# Designing a minibinder against an Agaricaceae DUF6593 domain-containing protein

The target is a DUF6593 domain-containing protein from Agaricaceae.

Target sequence: MYTNNPYAQGGWYNPANPQTINTERSANTHAAQPSILGALPYPFPSTGGPQHLTFHFTYSTTSILNCSVYGPASKKYIEVSTDMNQRPHVTVFRKYDGSVLATIEWQQRPLVEISGVLGRQYVAQWLPLSPNQSCRVMDARGIKYVWTPVGDAIHLHPYNMPPTQQIIKVHRQAGTVTLDMTTEAVQAGLLETALVATVALQSGRNID

Starting binder: MSDEVIDEFIAKLERIMGPQMDPETARSLRRFFEERLPLMLDFFLTFTDEELREFADFLIPVVRQ

Modelled complex:
């Protein structure tokens, strides 16, 4: 029993109001305030300190489907590109050396593949909505995690832990999408899956 | 990825980190990159020594647990 729930649509991203990136429940689903620049009264408690890796998705358009991902040492880790003149649209994640890390093929039911990590499958099989549509479950390396909107961010947390004990946080900061990974997330081998999931969840496209 | 790339990377870290990079830590880092972070290994070879030191300071606690 699915509705026009914003969390049931792909991406949990509102291009009309980027500052409200993942409101869990919005009385104003059409509240388009596109430029509350620096208006949030507090940053999330996220540091770029030694206990986190931080990645910035920087785009030249309004879409994360064509962006550069910068990480530690201000180096470009990944180039994300989508040729809008090609059908179906395919989003390609390329490493700095030009080799392909992952793809998202935007068919009616989108398909994802992450080289050496996730075999080709539907995004809906990889990131299924929970029955009440409040979160998405992700299996990674035999362990279950949950992507949950928390305020204007998305948290990844272990399946049996509350969303406030996140090991990954996706949020908007200074006009970019920022991915923060704890040491626990890195130890669990979640870098590649988190990079691809961030793009899928922030694409604004249906991923079901 | 070839053993040559990871051998070069670990040797570089051993030179940069000195005593912090005991043989057990070096083995743990090698295993970690092979199993958990294989797609980033060749990228780290593009780092300067200071960048690698900062990254190693982050990773050494990770691999020791």
């Amino acid at each position: 029993m699915y509705t026009n729930n914003p969390y049931a649509q792909g991406g949990w991203y509102n291009p009309a109001n980027p500052q409200t990136i993942n409101t869990e429940r919005s009385a104003n689903t059409h509240a388009a305030q596109p430029s509350i620049l620096g208006a949030l009264p507090y940053p999330f408690p996220s540091t770029g300190g030694p206990q986190h890796l931080t990645f910035h998705f920087t785009y030249s358009t309004t879409s994360i489907l064509n962006c550069s991902v910068y990480g530690p040492a201000s180096k470009k880790y990944i180039e994300v590109s989508t040729d809008m003149n090609q059908r179906p649209h395919v989003t390609v994640f390329r490493k700095y050396d030009g080799s392909v890390l992952a793809t998202i093929e935007w068919q009616q039911r989108p398909l994802v593949e992450i080289s050496g990590v996730l075999g080709r499958q539907y995004v809906a099989q990889w990131l299924p909505l929970s029955p009440n549509q409040s979160c998405r479950v992700m299996d990674a390396r035999g362990i279950k995690y949950v992507w949950t909107p928390v305020g204007d961010a998305i948290h990844l947390h272990p399946y049996n832990m509350p969303p406030t004990q996140q090991i990954i946080k996706v949020h908007r900061q200074a006009g970019t999408v920022t991915l923060d990974m704890t040491t626990e997330a890195v130890q669990a081998g979640l870098l590649e899956t988190a990079l691809v999931a961030t793009v899928a969840l922030q694409s604004g496209r249906n991923i079901d | 990825m070839s053993d040559e790339v990871i051998d070069e990377f670990i040797a570089k870290l051993e030179r940069i980190m000195g005593p912090q990079m005991d043989p057990e830590t070096a083995r743990s880092l090698r295993r970690f990159f092979e199993e958990r972070l294989p797609l980033m290994l060749d990228f780290f070879l593009t780092f300067t020594d200071e960048e690698l030191r900062e990254f190693a300071d982050f990773l050494i606690p990770v691999v020791r647990q």

Every structure and binding outcome here comes from prediction, not measurement.

## The contacts at target Y96 and L53

The first candidate is T46W, on binder helix 2, where T46 rests against target Y96. What T46W does, in the prediction, is reduce binding. The variant cannot be placed reliably on the target, so its contacts are unknown; perhaps tryptophan is too bulky for this spot. The starting design remains the current lead.

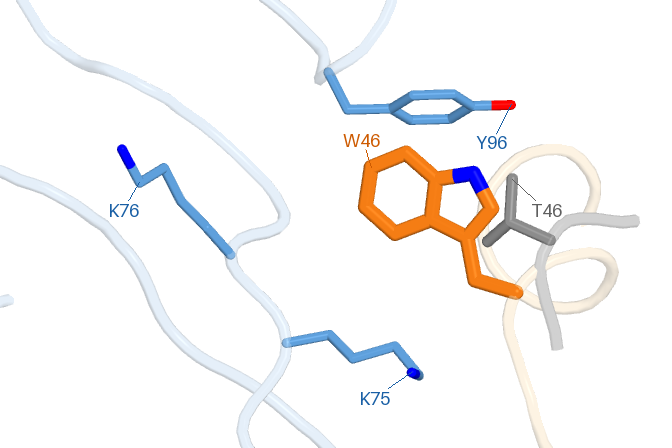
T46W beside target K75, K76 and Y96, with the old side chain in gray, the new one in orange and target residues in blue. Throughout, dashed lines are the polar contacts of just the one model drawn; only those that persist from model to model count as bonds in the text.

Next comes F58N+V62F, on helix 3. Binder F58 lies across target P50, Q51, H52, L53, T183 and V186, while binder V62 touches target T183 and Q187. If the binder takes on this pair, its engagement with the target is expected to be impaired. No dependable pose emerges. Asparagine may be a poor substitute for a broad nonpolar ring, or phenylalanine may crowd position 62, and the two effects cannot be separated.

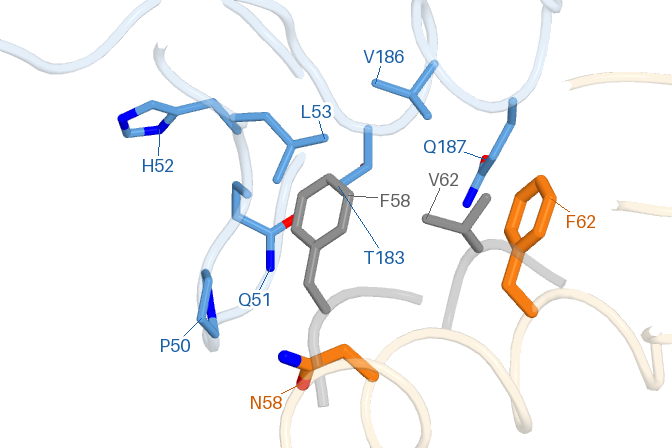
F58N+V62F with target P50 through L53, T183, V186 and Q187.

## Helix 2 and the surface around target E192 and V186

In F9L+L39S, binder F9 on helix 1 has no lasting target contact. Binder L39 on helix 2 sits against target L101 and E192, with a backbone hydrogen bond to target K95. With these edits, the binder is predicted to hold the target more tightly, and it becomes the current lead.

Binder L9 still makes no regular contact, but S39 hydrogen-bonds to target Y77 and E192. Binder L37, M40 and F47 also pick up target V186, F55 and P72, respectively. A small hydroxyl group plausibly suits the polar partners and lets the helix settle closer, although F9L may contribute from within the binder.

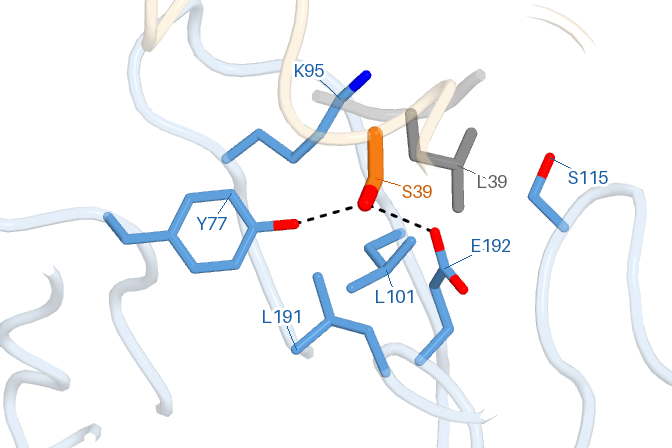
L39S among target residues including Y77, K95, L101 and E192.

T25I changes a helix 2 residue that does not consistently reach the target. For T25I, the model expects binding to hold. Isoleucine finds no partner either, which probably explains the result, though the backbone hydrogen bond between binder S39 and target Y77 drops out. The edit is not kept.

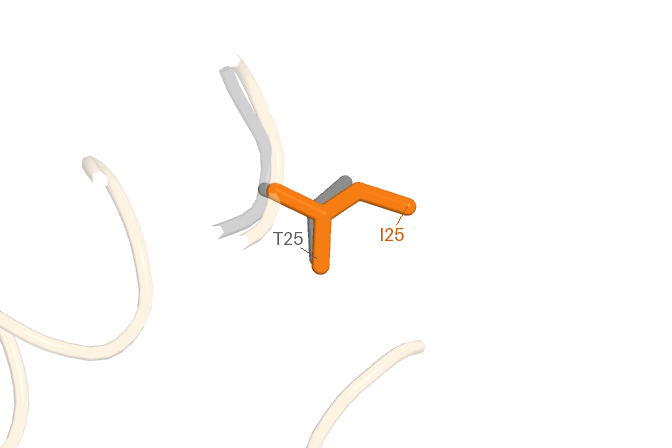
T25I, with no target residue near enough to draw.

L37F+F58V enlarges one nonpolar side chain and shrinks another. Binder L37 touches target V186 and L191, and binder F58 covers target P50 through L53 and T183. What the pair does, in the model, is leave binding about as it was, so the current lead stays.

The pose shifts: binder F37 meets target L53 and L191, while binder V58 retains only target L53. The new ring may make up for the one removed, or valine may preserve enough nonpolar contact by itself.

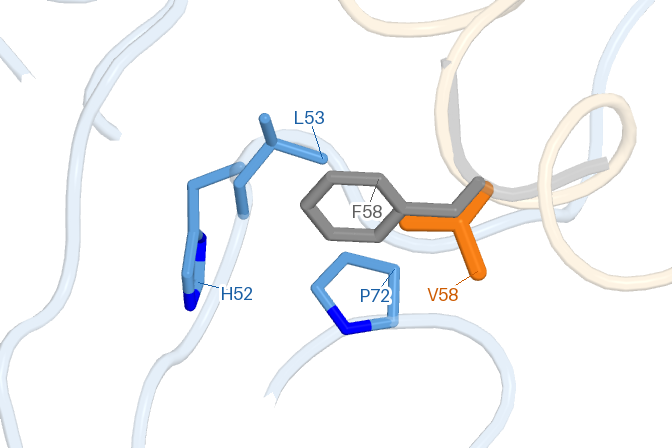
F58V near target H52, L53 and P72, with the old binder laid onto the new pose.

L37S+Q65T alters the same leucine, seated on target V186 and L191, along with the binder's terminal Q65, which grazes target Q187. With these two edits, predicted engagement is severely impaired, and the model finds no trustworthy placement. Loss of nonpolar packing at position 37 is the likelier cause, but Q65T cannot be excluded.

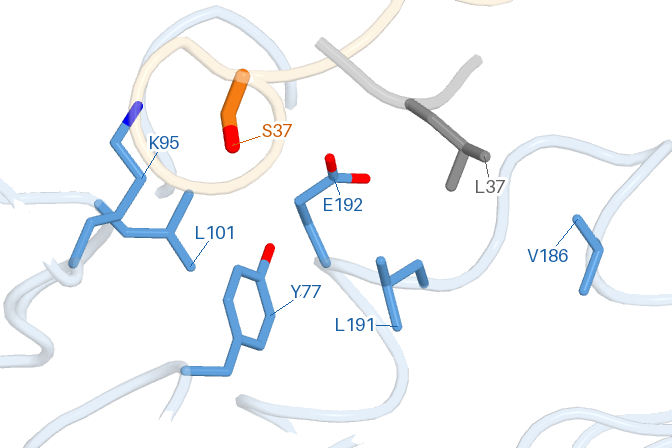
L37S, laid onto the earlier design's pose, with target residues including V186, L191 and E192.

F32L replaces a helix 2 ring that leans on target V186 and Q187. This candidate is predicted to bind more tightly and becomes the current lead. Binder L32 only brushes those same residues, so added contact does not explain the gain. Leucine favors helices and may simply fit the binder better.

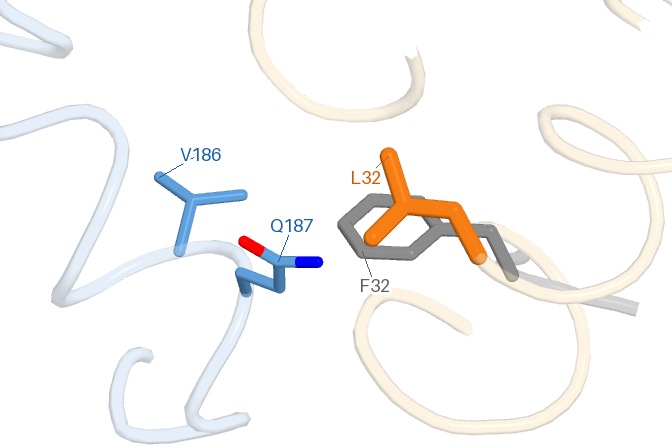
F32L beside target V186 and Q187.

## Helix 3, from target K75 to T183

E51R+F58S edits two helix 3 contacts. Binder E51 touches target A73 and forms a salt bridge with target K75; binder F58 lies on target Q51, H52, L53, T183 and V186. For this pair, the model expects binding to fall sharply, and it offers no reliable pose. Arginine would put a positive charge near a lysine, and serine would give up the ring's packing. Either or both could be responsible.

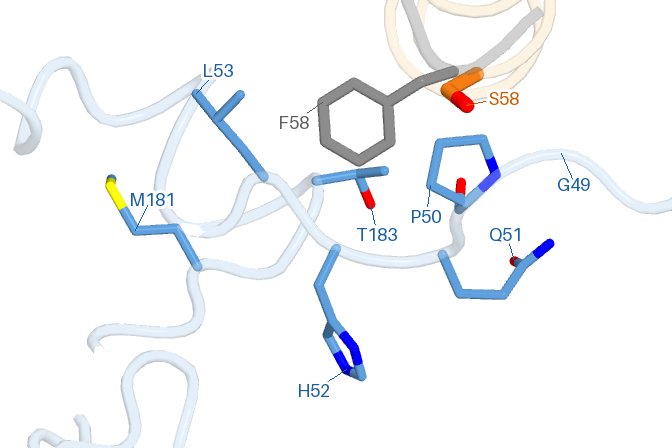
F58S, laid onto the earlier design's pose, with target G49 through L53, M181 and T183.

P61A replaces a proline inside helix 3 that has no persistent target contact. What P61A does is greatly boost predicted binding, making this candidate the current lead.

Binder A61 only skims target T183, which seems too little to explain so large a gain. Elsewhere, binder F55 takes over from binder M40 in touching target P72, binder F58 adds target T182, and binder S39 gains a backbone hydrogen bond to target K95. Proline lacks the amide hydrogen that helices use for bonding, so alanine may steady helix 3 and position its aromatic residues better.

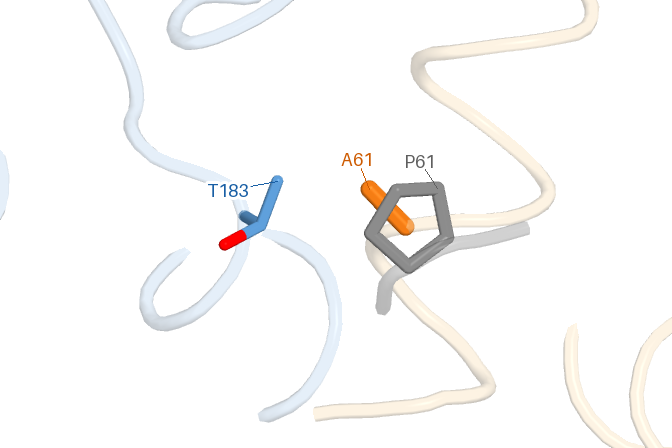
P61A next to target T183.

## Helix 2 and its loop against target Y77, K95 and Y96

L37D puts a charge where leucine meets target V186 and L191. If the binder takes on L37D, its engagement is expected to be badly impaired. Binder D37 forms a salt bridge with target K95 but loses both nonpolar contacts, and binder E35 and R36 lose interactions with target R141. This single edit suggests that position 37 needs hydrophobic packing, which a salt bridge does not replace. That fits the earlier candidates carrying phenylalanine and serine there.

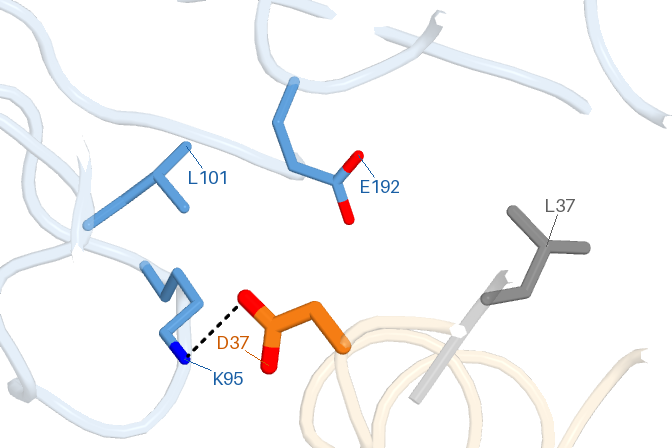
L37D near target K95, L101 and E192, with the old binder laid onto the new pose.

In S39Y+F47Q, the serine being replaced hydrogen-bonds to target Y77, K95 and E192, and the loop phenylalanine covers target P72, A73 and K75. This candidate is predicted to bind more loosely. Binder Y39 reaches target L101 and the backbone of target S115 but lacks serine's side-chain hydrogen bonds to target Y77 and E192. Binder Q47 hardly meets the ring's former partners. Both losses may matter.

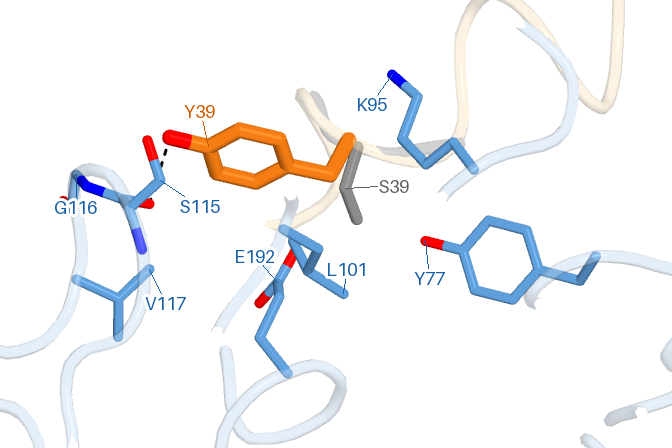
S39Y among target residues including Y77, L101, S115 and E192.

D42E+D57I changes two binder aspartates. D42 touches target Y96, makes a backbone hydrogen bond to it and sits near negatively charged target D97; binder D57, on helix 3, touches target P50. The model expects binding to hold roughly level. Binder E42 loses target Y96 and remains near the like charge, while binder I57 spreads over target F44, G49 and P50. A loss and a gain may cancel, and neither edit is kept.

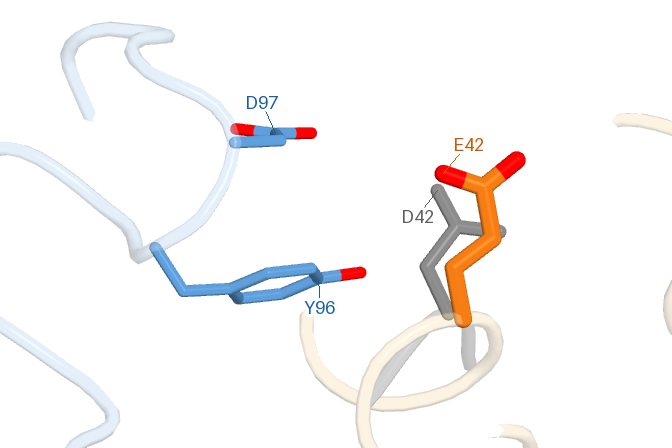
D42E beside target Y96 and D97.

F43E+D57K replaces a ring lying on target K75, K76, Y77 and Y96, plus the aspartate at target P50. What these edits do is leave computed binding about unchanged, so they are not carried forward. Binder E43 keeps only target Y77, and binder K57 has no regular partner. The contacts do not explain this tolerance, though nearby target lysines might favor glutamate.

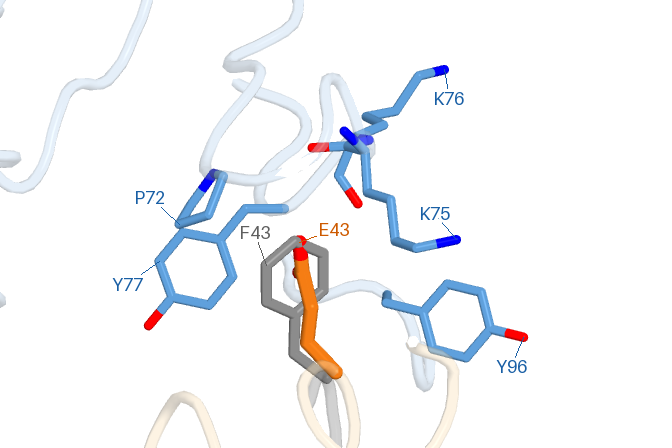
F43E with target P72, K75, K76, Y77 and Y96.

## Helix 1

E4A changes a binder residue with no sustained target contact. The candidate is predicted to bind much like the current lead and is not adopted. Alanine also stays clear of the target, which probably accounts for the result.

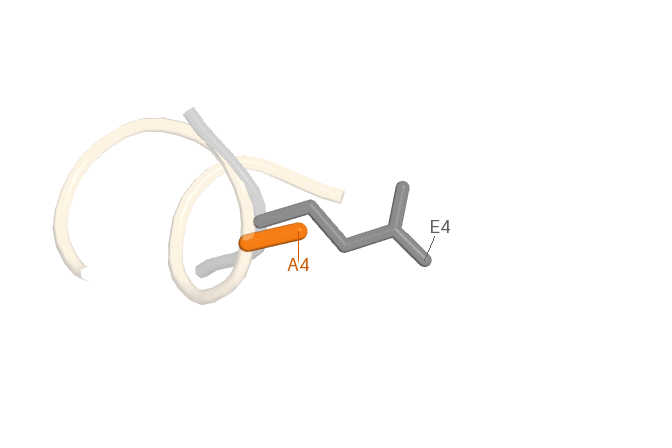
E4A, with no target residue within drawing range.

## The rings facing target P72 and L53

F47D+F58A replaces two binder rings, the first on target P72, A73 and K75, the second on target P50 through L53, T182, T183 and V186. For this pair, the model expects binding to fall steeply, and no credible pose remains. Removing two packing surfaces is the probable cause, though the share of each is unknown.

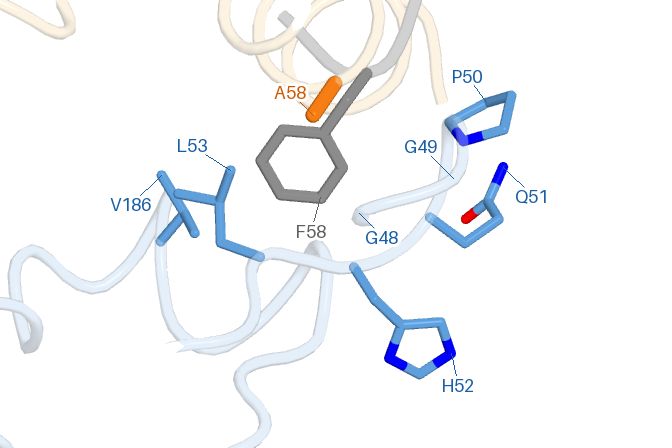
F58A with target G48 through L53 and V186.

## The whole interface

The best design carries F9L+F32L+L39S+P61A. Its modelled interface is confident, and it is predicted to bind far better than the starting design.

Final binder: MSDEVIDELIAKLERIMGPQMDPETARSLRRLFEERLPSMLDFFLTFTDEELREFADFLIAVVRQ

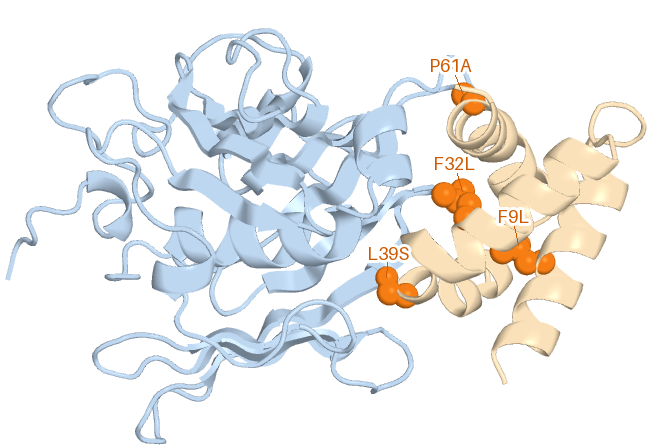
The final complex, with the target in pale blue, the binder in pale orange and side chains that differ from the start as orange spheres.

The predictions favor an interface carried by binder helices 2 and 3 and the loop between them. Position 37 needs a hydrophobic side chain against target V186 and L191. Phenylalanine is favored at 58, around target L53, and at 47, against target P72 through K75, although both preferences rest on paired edits. Valine at 58 is tolerated alongside phenylalanine at 37.

At binder position 39, the predictions favor a small hydrogen-bonding serine facing target Y77 and E192, a change made together with F9L. They also favor leucine over phenylalanine at 32 and, strongly, alanine over proline at 61. Positions 4, 25, 42, 43 and 57 tolerate the edits tried.

The choices to avoid, by these predictions, are polar or charged residues at 37, tryptophan at 46 and, less certainly, polar residues at 47 and polar or very small ones at 58.